Engineer: The target is the cell wall-active antibiotics response LiaF-like C-terminal domain-containing protein from a Chloroflexota bacterium.

Target sequence: MEVDIDSMAAGWDLDLRNVNVRRLSVEGAVVDLKIQLPISAGETQVDVAAGVANVELVVPGGVSANIEIDSPLGSTQVDPNRFVETQEGFRSIRYSETGHRVDIDVEALSANVTVN

Starting binder, a 74-residue minibinder: SNEERRRFERKKETYIRRIKKLIEYLKEKGLDKLAAELEAILKALEEAEDKEEKDEVLDELAEVVVEIMEAIEQ

The two are predicted to dock like this:
Amino acid sequence: MEVDIDSMAAGWDLDLRNVNVRRLSVEGAVVDLKIQLPISAGETQVDVAAGVANVELVVPGGVSANIEIDSPLGSTQVDPNRFVETQEGFRSIRYSETGHRVDIDVEALSANVTVN
Amino acid sequence: SNEERRRFERKKETYIRRIKKLIEYLKEKGLDKLAAELEAILKALEEAEDKEEKDEVLDELAEVVVEIMEAIEQ
């Protein structure tokens, strides 16, 4: 399943924990987004593009995440016990390519990103 | 380096696209002064030729972003 959301201003609370999603794309000028990511969908790609964004990502246990953030203004908050910083963002400490995983790309002018 | 040049151009194009979308939003909301400020930022960014010039534009953008966030919280 592929989902595309393009709205000038949007607040979305997406529960994908039991949804088989391959690609989710969210684009807007002002975006307020919460995503509970799939538990067992194999590989999921999430792309977020905004001018100003507030993004909360909930990564289930047992799911590997790679998160890339290109936002010159704003902030990020992650649990250092679950994620390590990379050159482009954050990745699960025990990242596995053979299990379920999510690849997340956030591009904005100013984004506040929380990864739970 | 060539890697630095490619990264500069990619980031510049991305920021231009994000600014243009935000300008459209501000005009729709009737926030014409903020839209005009972003149009000036956009022009400066399009004319930026290196990382230092881009970073100066981003510093100006940061101030405008604060005003935008305050305005949209209404």

No one has measured binding here; the structures and the effects of every change alike come out of a structure prediction model. The first round joins K21L, in the binder's helix 1, with L61W, in helix 3. What does the pair do?

Analyst: K21L + L61W is computed to be strongly unfavorable, so the parent sequence stays as it is. Binder Lys21 forms a salt bridge with the target's Asp6 and lies against Gly28 and Ala29; Leu21 keeps only Ala29. Trp61 holds on to Leu73 and Leu109 and adds Val52. A likely reason is that leucine has no charge to offer Asp6, but the tryptophan may contribute too, and this round can't separate them.

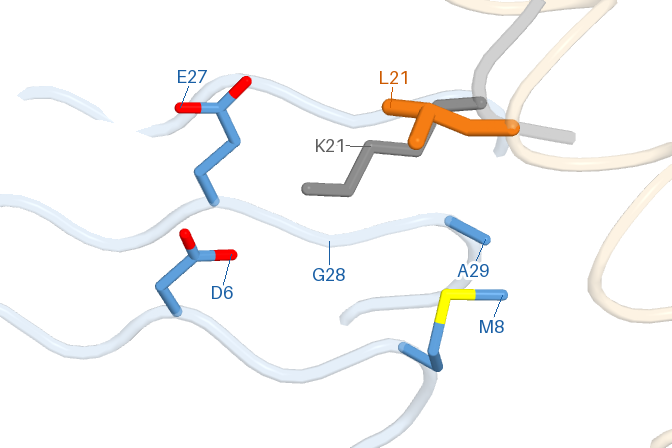
Close-up of K21L, with the old side chain in gray, the new one in orange and the target's Asp6, Met8, Glu27, Gly28 and Ala29 in blue. Dashes in these pictures mark polar contacts in a single prediction; the text counts only contacts that most of the models share.

Engineer: Next is E24K + A62I. Position 24 is in helix 1 and position 62 in helix 3. How does it compare with the parent sequence?

Analyst: It is a much poorer predicted binder, and the parent sequence is kept. Glu24 makes only slight contact with the target's Met8, while Lys24 rests against it properly. Ile62 touches Leu73, just as Ala62 does. The losses are at neighbors: Lys21 no longer reaches Gly28, and Leu58 comes away from Pro72. The larger isoleucine may crowd helix 3, but the contacts at the changed positions don't account for so large a drop.

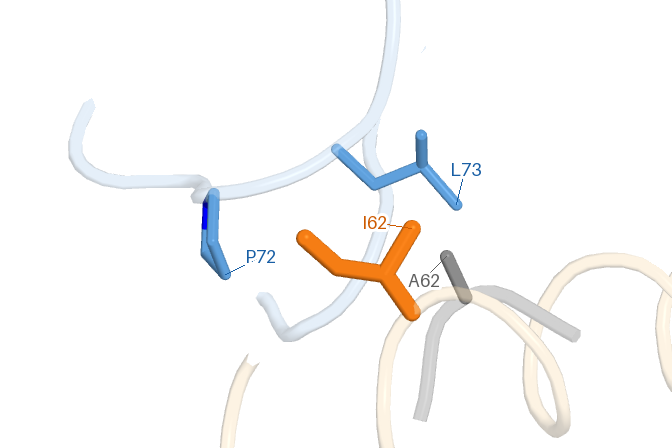
Close-up of A62I beside the target's Pro72 and Leu73.

Engineer: Now Y25L + V65S, one change in each of the same two helices. Tyr25 sits among the target's Met8, Ala9, Ala29 and Val30. Does leucine do its job?

Analyst: Predicted affinity is about unchanged, so the parent sequence carries on. Leu25 touches the same four target residues, which suggests that this greasy patch accepts an aliphatic side chain as well as an aromatic one. Position 65 has only marginal contacts with either residue. Elsewhere there is a trade: Lys21 loses its salt bridge with Asp6 and Ile19 its contact with Leu109, while Leu22 gains Gly51 and Val52.

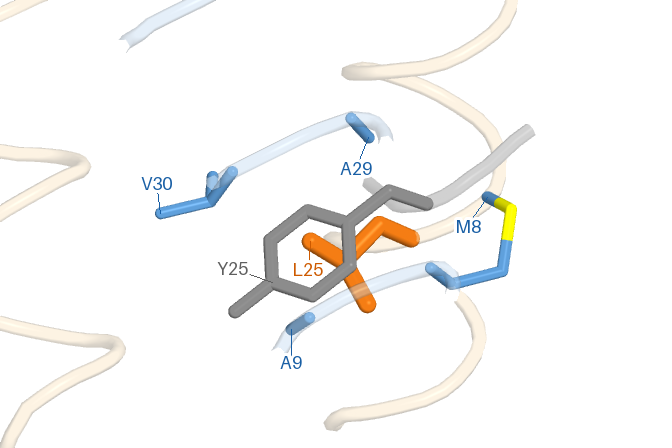
Close-up of Y25L beside the target's Met8, Ala9, Ala29 and Val30.

Engineer: The next round is K11R + M69K, near the start of helix 1 and toward the end of helix 3. What happens?

Analyst: This pair is predicted to bind much better, and it becomes the new parent sequence. Lys11 is only loosely near the target's Asp70, whereas Arg11 forms a salt bridge with it. Met69 lies on Val52; Lys69 keeps that contact and adds a hydrogen bond to Ser110. Tyr15 also comes to rest against Asp70. Both new side chains find polar or charged partners, which plausibly helps, though the share owed to each is unknown.

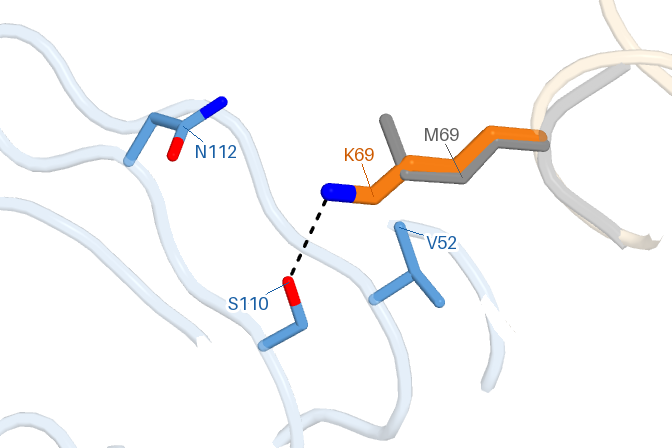
Close-up of M69K beside the target's Val52, Ser110 and Asn112.

Engineer: With Arg11 and Lys69 in place, consider Y15F + L58P. Tyr15 is in helix 1, and Leu58 is in helix 3, against the target's Pro72. What is the result?

Analyst: The pair is computed to be strongly unfavorable, and the parent sequence is retained. Tyr15 hydrogen-bonds to Asp70 and also touches Pro72 and Leu109. Phe15 keeps the last two but, lacking the hydroxyl, loses Asp70. Pro58 has no steady contact with the target, and nearby Leu61 loses both Leu73 and Leu109. Proline tends to disrupt helices, so it is a reasonable suspect, but the lost hydrogen bond may matter as well.

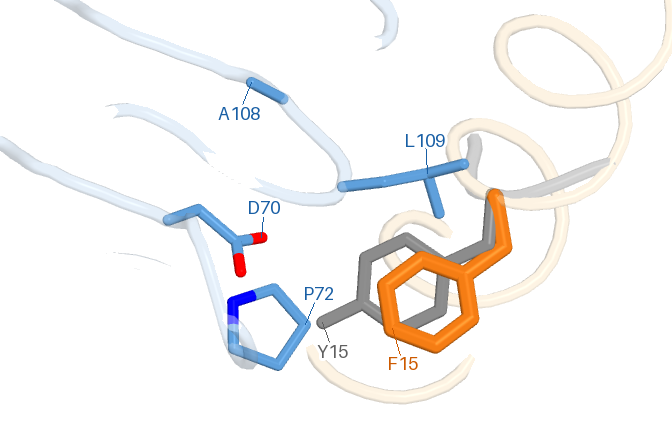
Close-up of Y15F beside the target's Asp70, Pro72, Ala108 and Leu109.

Engineer: Position 15 comes up again in Y15V + E24F, both in helix 1. How does a small aliphatic residue fare there?

Analyst: Predicted affinity decreases greatly, and the parent sequence stands. Val15 keeps Leu109 but gives up both Asp70 and Pro72. Phe24 touches Met8, as Glu24 does in this parent, so position 24 shows no obvious loss. Leu22 gains Gly51 and Val52, which evidently doesn't compensate. Valine is too short and too nonpolar to replace what tyrosine does at Asp70, a likely part of the explanation.

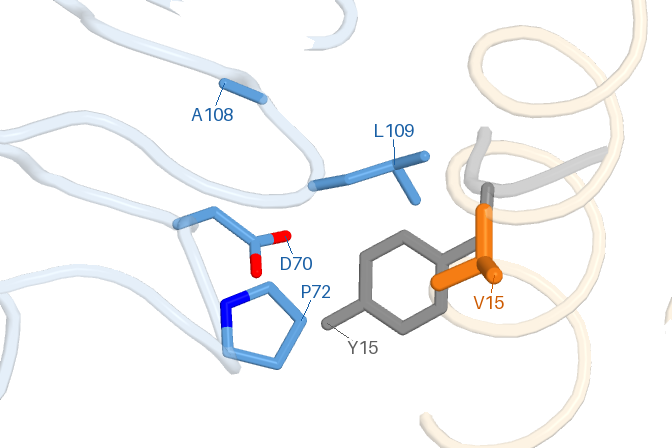
Close-up of Y15V beside the target's Asp70, Pro72, Ala108 and Leu109.

Engineer: Then R11F + R18K, again both in helix 1. One removes a positive charge and the other keeps it. What does the prediction say?

Analyst: It is a far poorer predicted binder, so the parent sequence doesn't change. Phe11 loses the salt bridge with Asp70 and has no steady contact of its own, and Tyr15 loses Asp70 too. Arg18 pairs with the target's Glu27; Lys18 pairs with Glu107 instead, while still touching Ala50 and Leu109. Since position 18 swaps one acidic partner for another, the missing charge at position 11 is the more visible loss, though the round doesn't prove it is the cause.

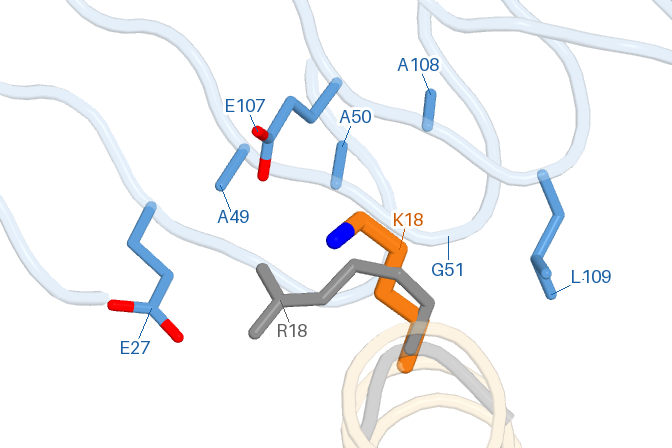
Close-up of R18K beside the target's Glu27, Ala49, Ala50, Gly51, Glu107, Ala108 and Leu109.

Engineer: The next round is R11Y + L58I. Tyrosine is at least polar, and isoleucine is about the size of leucine. Does that help?

Analyst: No, the pair is computed to be strongly unfavorable, and the parent sequence is kept. Tyr11 doesn't hold Asp70, and Ile58 doesn't hold Pro72; neither has a steady contact with the target. Tyr15 loses Asp70 as well, and Arg18 loses Ala50. An uncharged side chain can't form a salt bridge with Asp70, which fits the loss at position 11, but the contribution of each change stays open.

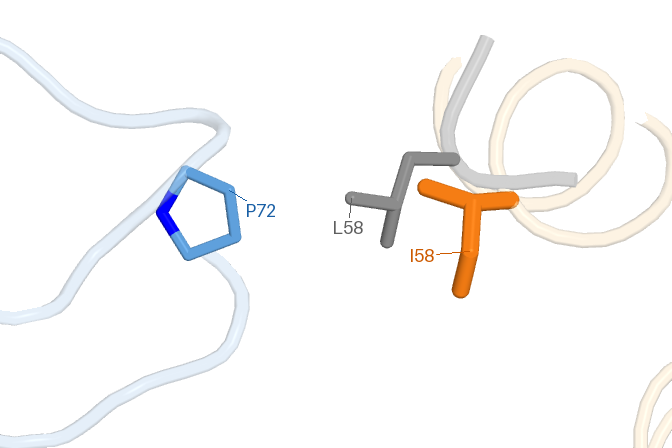
Close-up of L58I beside the target's Pro72.

Engineer: Now K21P + V65M. In this parent, Lys21 holds Asp6 and also touches Met8, Gly28 and Ala29. What follows?

Analyst: This one is predicted to bind worse, and the parent sequence remains. Pro21 keeps only Ala29. Met65 gains Leu73 and Leu109, Arg17 picks up a salt bridge with Glu107, and Arg18 reaches Ala49 and Glu107. Against those gains, Tyr15 loses Asp70 and Glu24 loses Met8. Proline brings neither charge nor good helix-forming behavior to the middle of helix 1, which probably outweighs the new contacts.

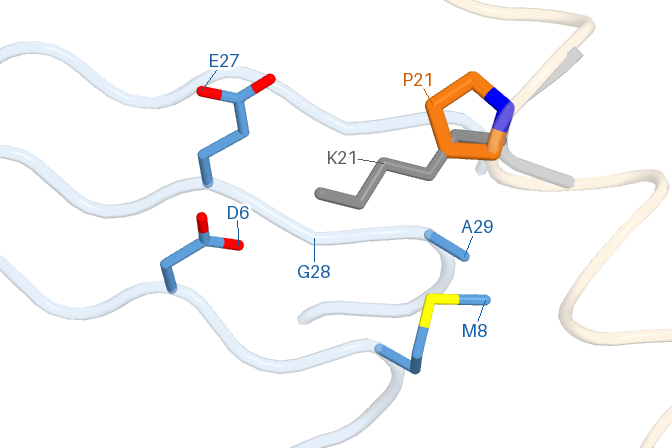
Close-up of K21P beside the target's Asp6, Met8, Glu27, Gly28 and Ala29.

Engineer: Then I19L + L58V, two swaps between aliphatic residues, one in each contacting helix. Does the interface notice?

Analyst: Hardly: predicted affinity stays about level, and the parent sequence carries forward. Leu19 touches Leu109 just as Ile19 does. Val58 keeps Pro72 and adds Leu73. Tyr15 loses its contacts with Asp70, yet the overall prediction doesn't move. Swapping one greasy side chain for another seems tolerable here when the contact with the target survives.

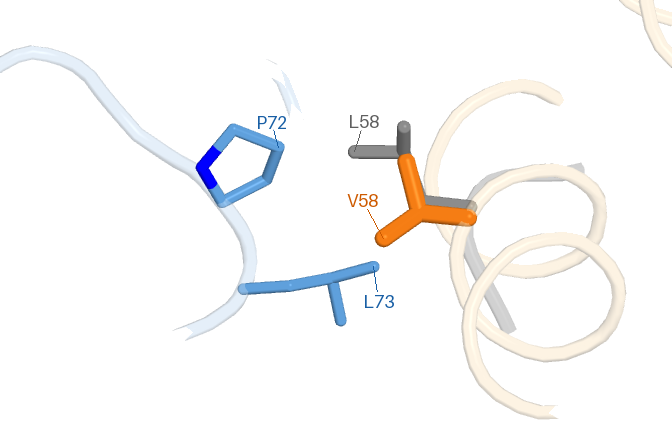
Close-up of L58V beside the target's Pro72 and Leu73.

Engineer: Next is Y15R + E28L. Position 15 goes from aromatic to positively charged, and position 28, at the far end of helix 1, goes from acidic to greasy. Which way does it go?

Analyst: Predicted affinity increases, and this becomes the new parent sequence. Arg15 replaces tyrosine's hydrogen bond with a salt bridge to Asp70 and keeps Pro72, though it lets go of Leu109. Glu28 has only slight contact with Met8, while Leu28 sits against it. Arg18 also adds a salt bridge with Glu107. Opposite charges at Asp70 and a greasy pairing at Met8 both make chemical sense, but the two effects aren't separated.

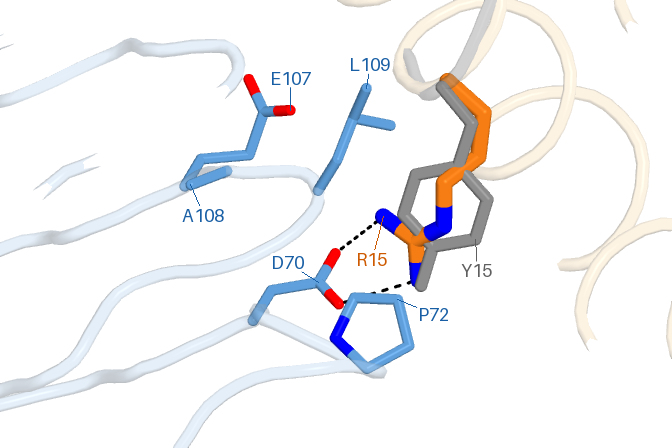
Close-up of Y15R beside the target's Asp70, Pro72, Glu107, Ala108 and Leu109.

Engineer: With Arg15 and Leu28 now included, try L61W + I72L, both in helix 3. How does it fare?

Analyst: It is a much poorer predicted binder, so the parent sequence holds. Trp61 keeps Leu109 but exchanges Leu73 for Pro72. Leu72 has only a faint contact with Val30, where Ile72 sits firmly. Tryptophan's bulk may fit poorly between the helix and the target, but the contact changes are modest beside the size of the predicted loss.

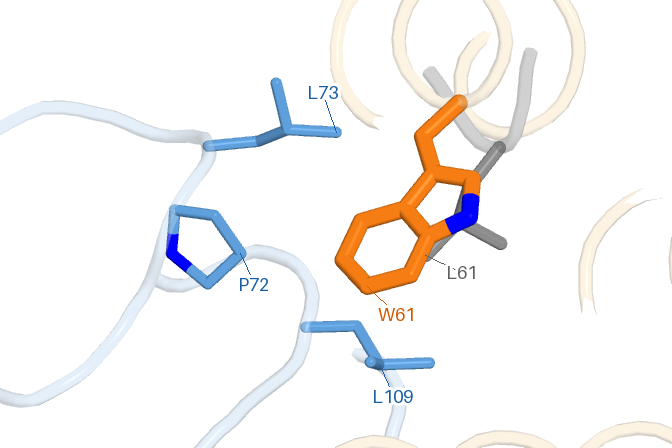
Close-up of L61W beside the target's Pro72, Leu73 and Leu109.

Engineer: Now R18N + A48T. Arg18 pairs with both Glu27 and Glu107, and position 48 is in a loop. What does asparagine do?

Analyst: The pair is computed to be unfavorable, and the parent sequence is unchanged. Asn18 loses both salt bridges and the contact with Leu109. It touches Ala49 and Ala50 and hydrogen-bonds to the backbone of Ala50 and Glu107. Position 48 has no steady target contact before or after. Other arginines find acidic partners, but Leu61 loses Leu73 and Leu109. Asparagine is polar but uncharged, so it can't replace arginine's pairing with two glutamates.

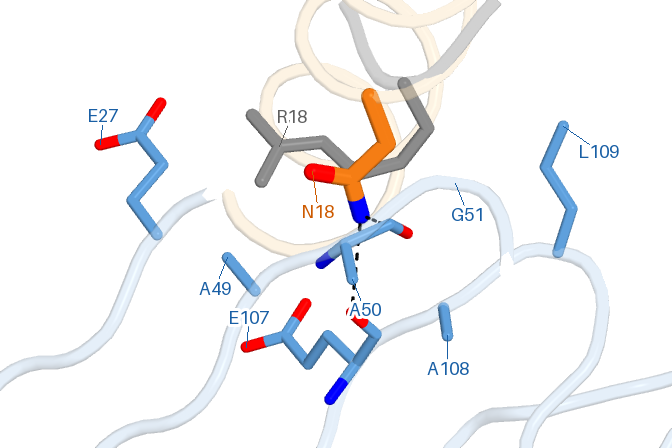
Close-up of R18N beside the target's Glu27, Ala49, Ala50, Gly51, Glu107, Ala108 and Leu109.

Engineer: R18N returns, this time with K21R. Does the different partner alter the picture?

Analyst: No, R18N + K21R is also predicted to bind worse, and the parent sequence stays. Asn18 makes the same substitute contacts and again lacks the salt bridges. Arg21 keeps both of lysine's salt bridges, with Asp6 and Glu27, but touches only Ala29 nearby. The loss of charge at position 18 is the likelier problem, though K21R on its own isn't tested here.

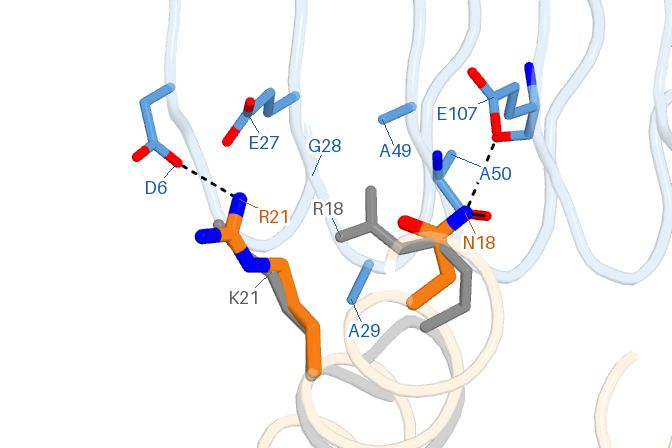
Close-up of K21R and R18N beside the target's Asp6, Glu27, Gly28, Ala29, Ala49, Ala50 and Glu107.

Engineer: Then K21F + A62E. Phenylalanine could cover the greasy surface around Met8 and Ala29. Is that enough?

Analyst: Apparently not: this is a poorer predicted binder, and the parent sequence is kept. Phe21 does touch Met8, Glu27, Gly28 and Ala29, but both salt bridges are gone. Glu62 still touches Leu73, and Arg18 loses its pairing with Glu107. The surface coverage is there and the charge isn't, which points to the charge, although an acidic residue facing Leu73 may also cost something.

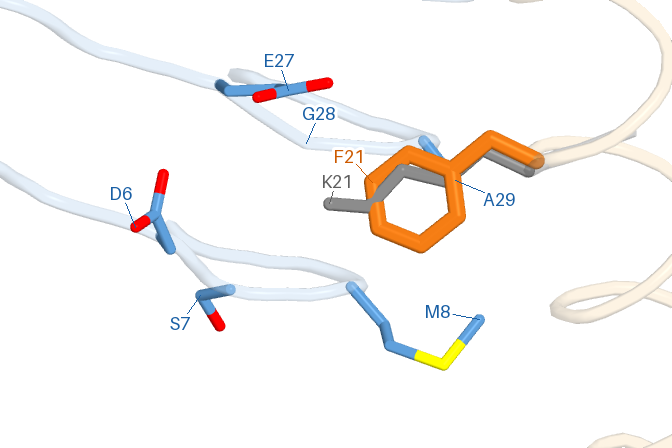
Close-up of K21F beside the target's Asp6, Ser7, Met8, Glu27, Gly28 and Ala29.

Engineer: The next round is K21R + D32H. Position 32 is in helix 2. What does arginine do at 21 in this pairing?

Analyst: Very little: predicted affinity is about the same, and the parent sequence stays in place. Arg21 reproduces all of lysine's contacts, including the salt bridges with Asp6 and Glu27. Position 32 has no steady contact with the target either way. Keeping the positive charge appears to be enough, and the result makes R18N the stronger suspect in the earlier round that paired it with K21R.

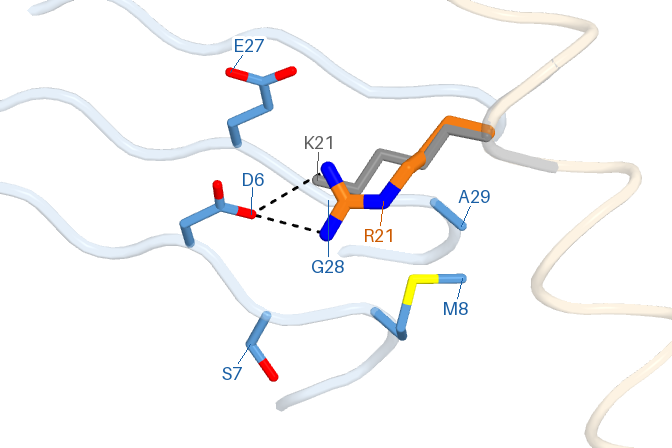
Close-up of K21R beside the target's Asp6, Ser7, Met8, Glu27, Gly28 and Ala29.

Engineer: Now R15A + A62G, which trims a side chain in each contacting helix. What happens?

Analyst: It is computed to be strongly unfavorable, and the parent sequence stands. Ala15 loses Asp70 and Pro72, leaving a slight contact with Leu109. Gly62 has only a trace of Ala62's contact with Leu73. Alanine can't supply the charge that meets Asp70, and glycine tends to loosen helices; either could contribute.

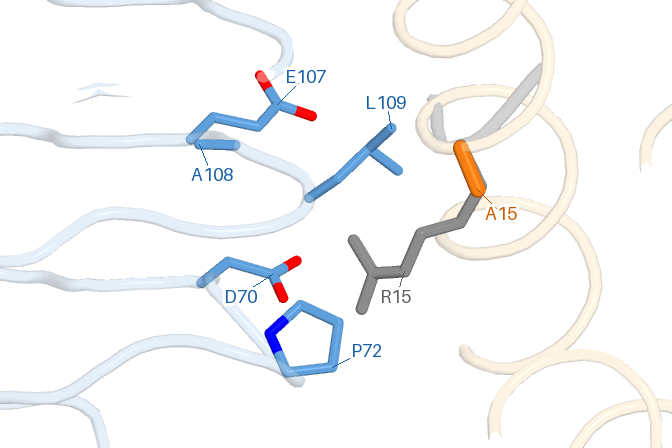
Close-up of R15A beside the target's Asp70, Pro72, Glu107, Ala108 and Leu109.

Engineer: Which sequence is the best overall?

Analyst: The one carrying K11R, M69K, Y15R and E28L, a much better predicted binder than the starting design.

Final sequence: SNEERRRFERRKETRIRRIKKLIEYLKLKGLDKLAAELEAILKALEEAEDKEEKDEVLDELAEVVVEIKEAIEQ

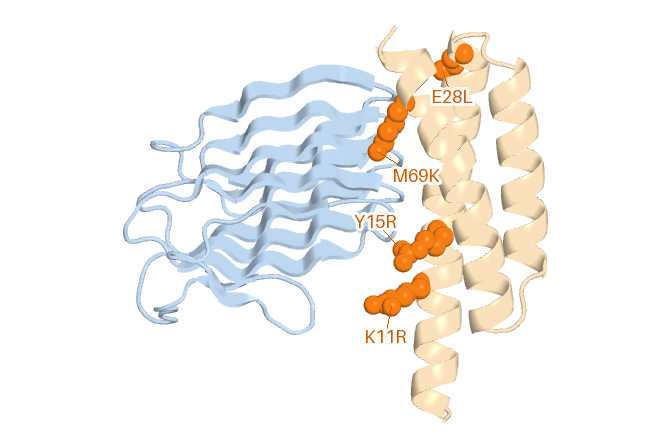
The whole final complex, with the target in pale blue, the binder in pale orange and the side chains that differ from the start as orange spheres.

Engineer: So what does this target want from a binder?

Analyst: The predictions favor a helix 1 rich in positive charge, facing the target's scattered acids. Position 15 does best with arginine, which meets Asp70; phenylalanine, valine and alanine all appear in poor rounds. Position 18 wants arginine, between Glu27 and Glu107, and asparagine falls short with two different partners. Position 21 wants lysine or arginine for Asp6 and Glu27, while leucine, proline and phenylalanine all come with losses. Arginine at position 11 looks useful, and its acidic partner can vary: in the final model it pairs with Glu88 rather than Asp70.

Between those charges, the interface needs greasy side chains of moderate size. Tyrosine or leucine serves at position 25, and leucine at position 28 suits Met8. Isoleucine or leucine at position 19 reaches Leu109. In helix 3, leucine or valine at position 58 holds Pro72, leucine at position 61 covers Leu73 and Leu109, and isoleucine at position 72 meets Val30. Lysine at position 69 combines contact with Val52 and a hydrogen bond to Ser110.

What to avoid is losing charge opposite the acids, putting proline in the contacting helices, and placing tryptophan at position 61. Changing the small alanine at position 62 also looks risky. Most of these changes are tested in pairs, so the advice about helix 3 in particular is a lean, not a settled rule.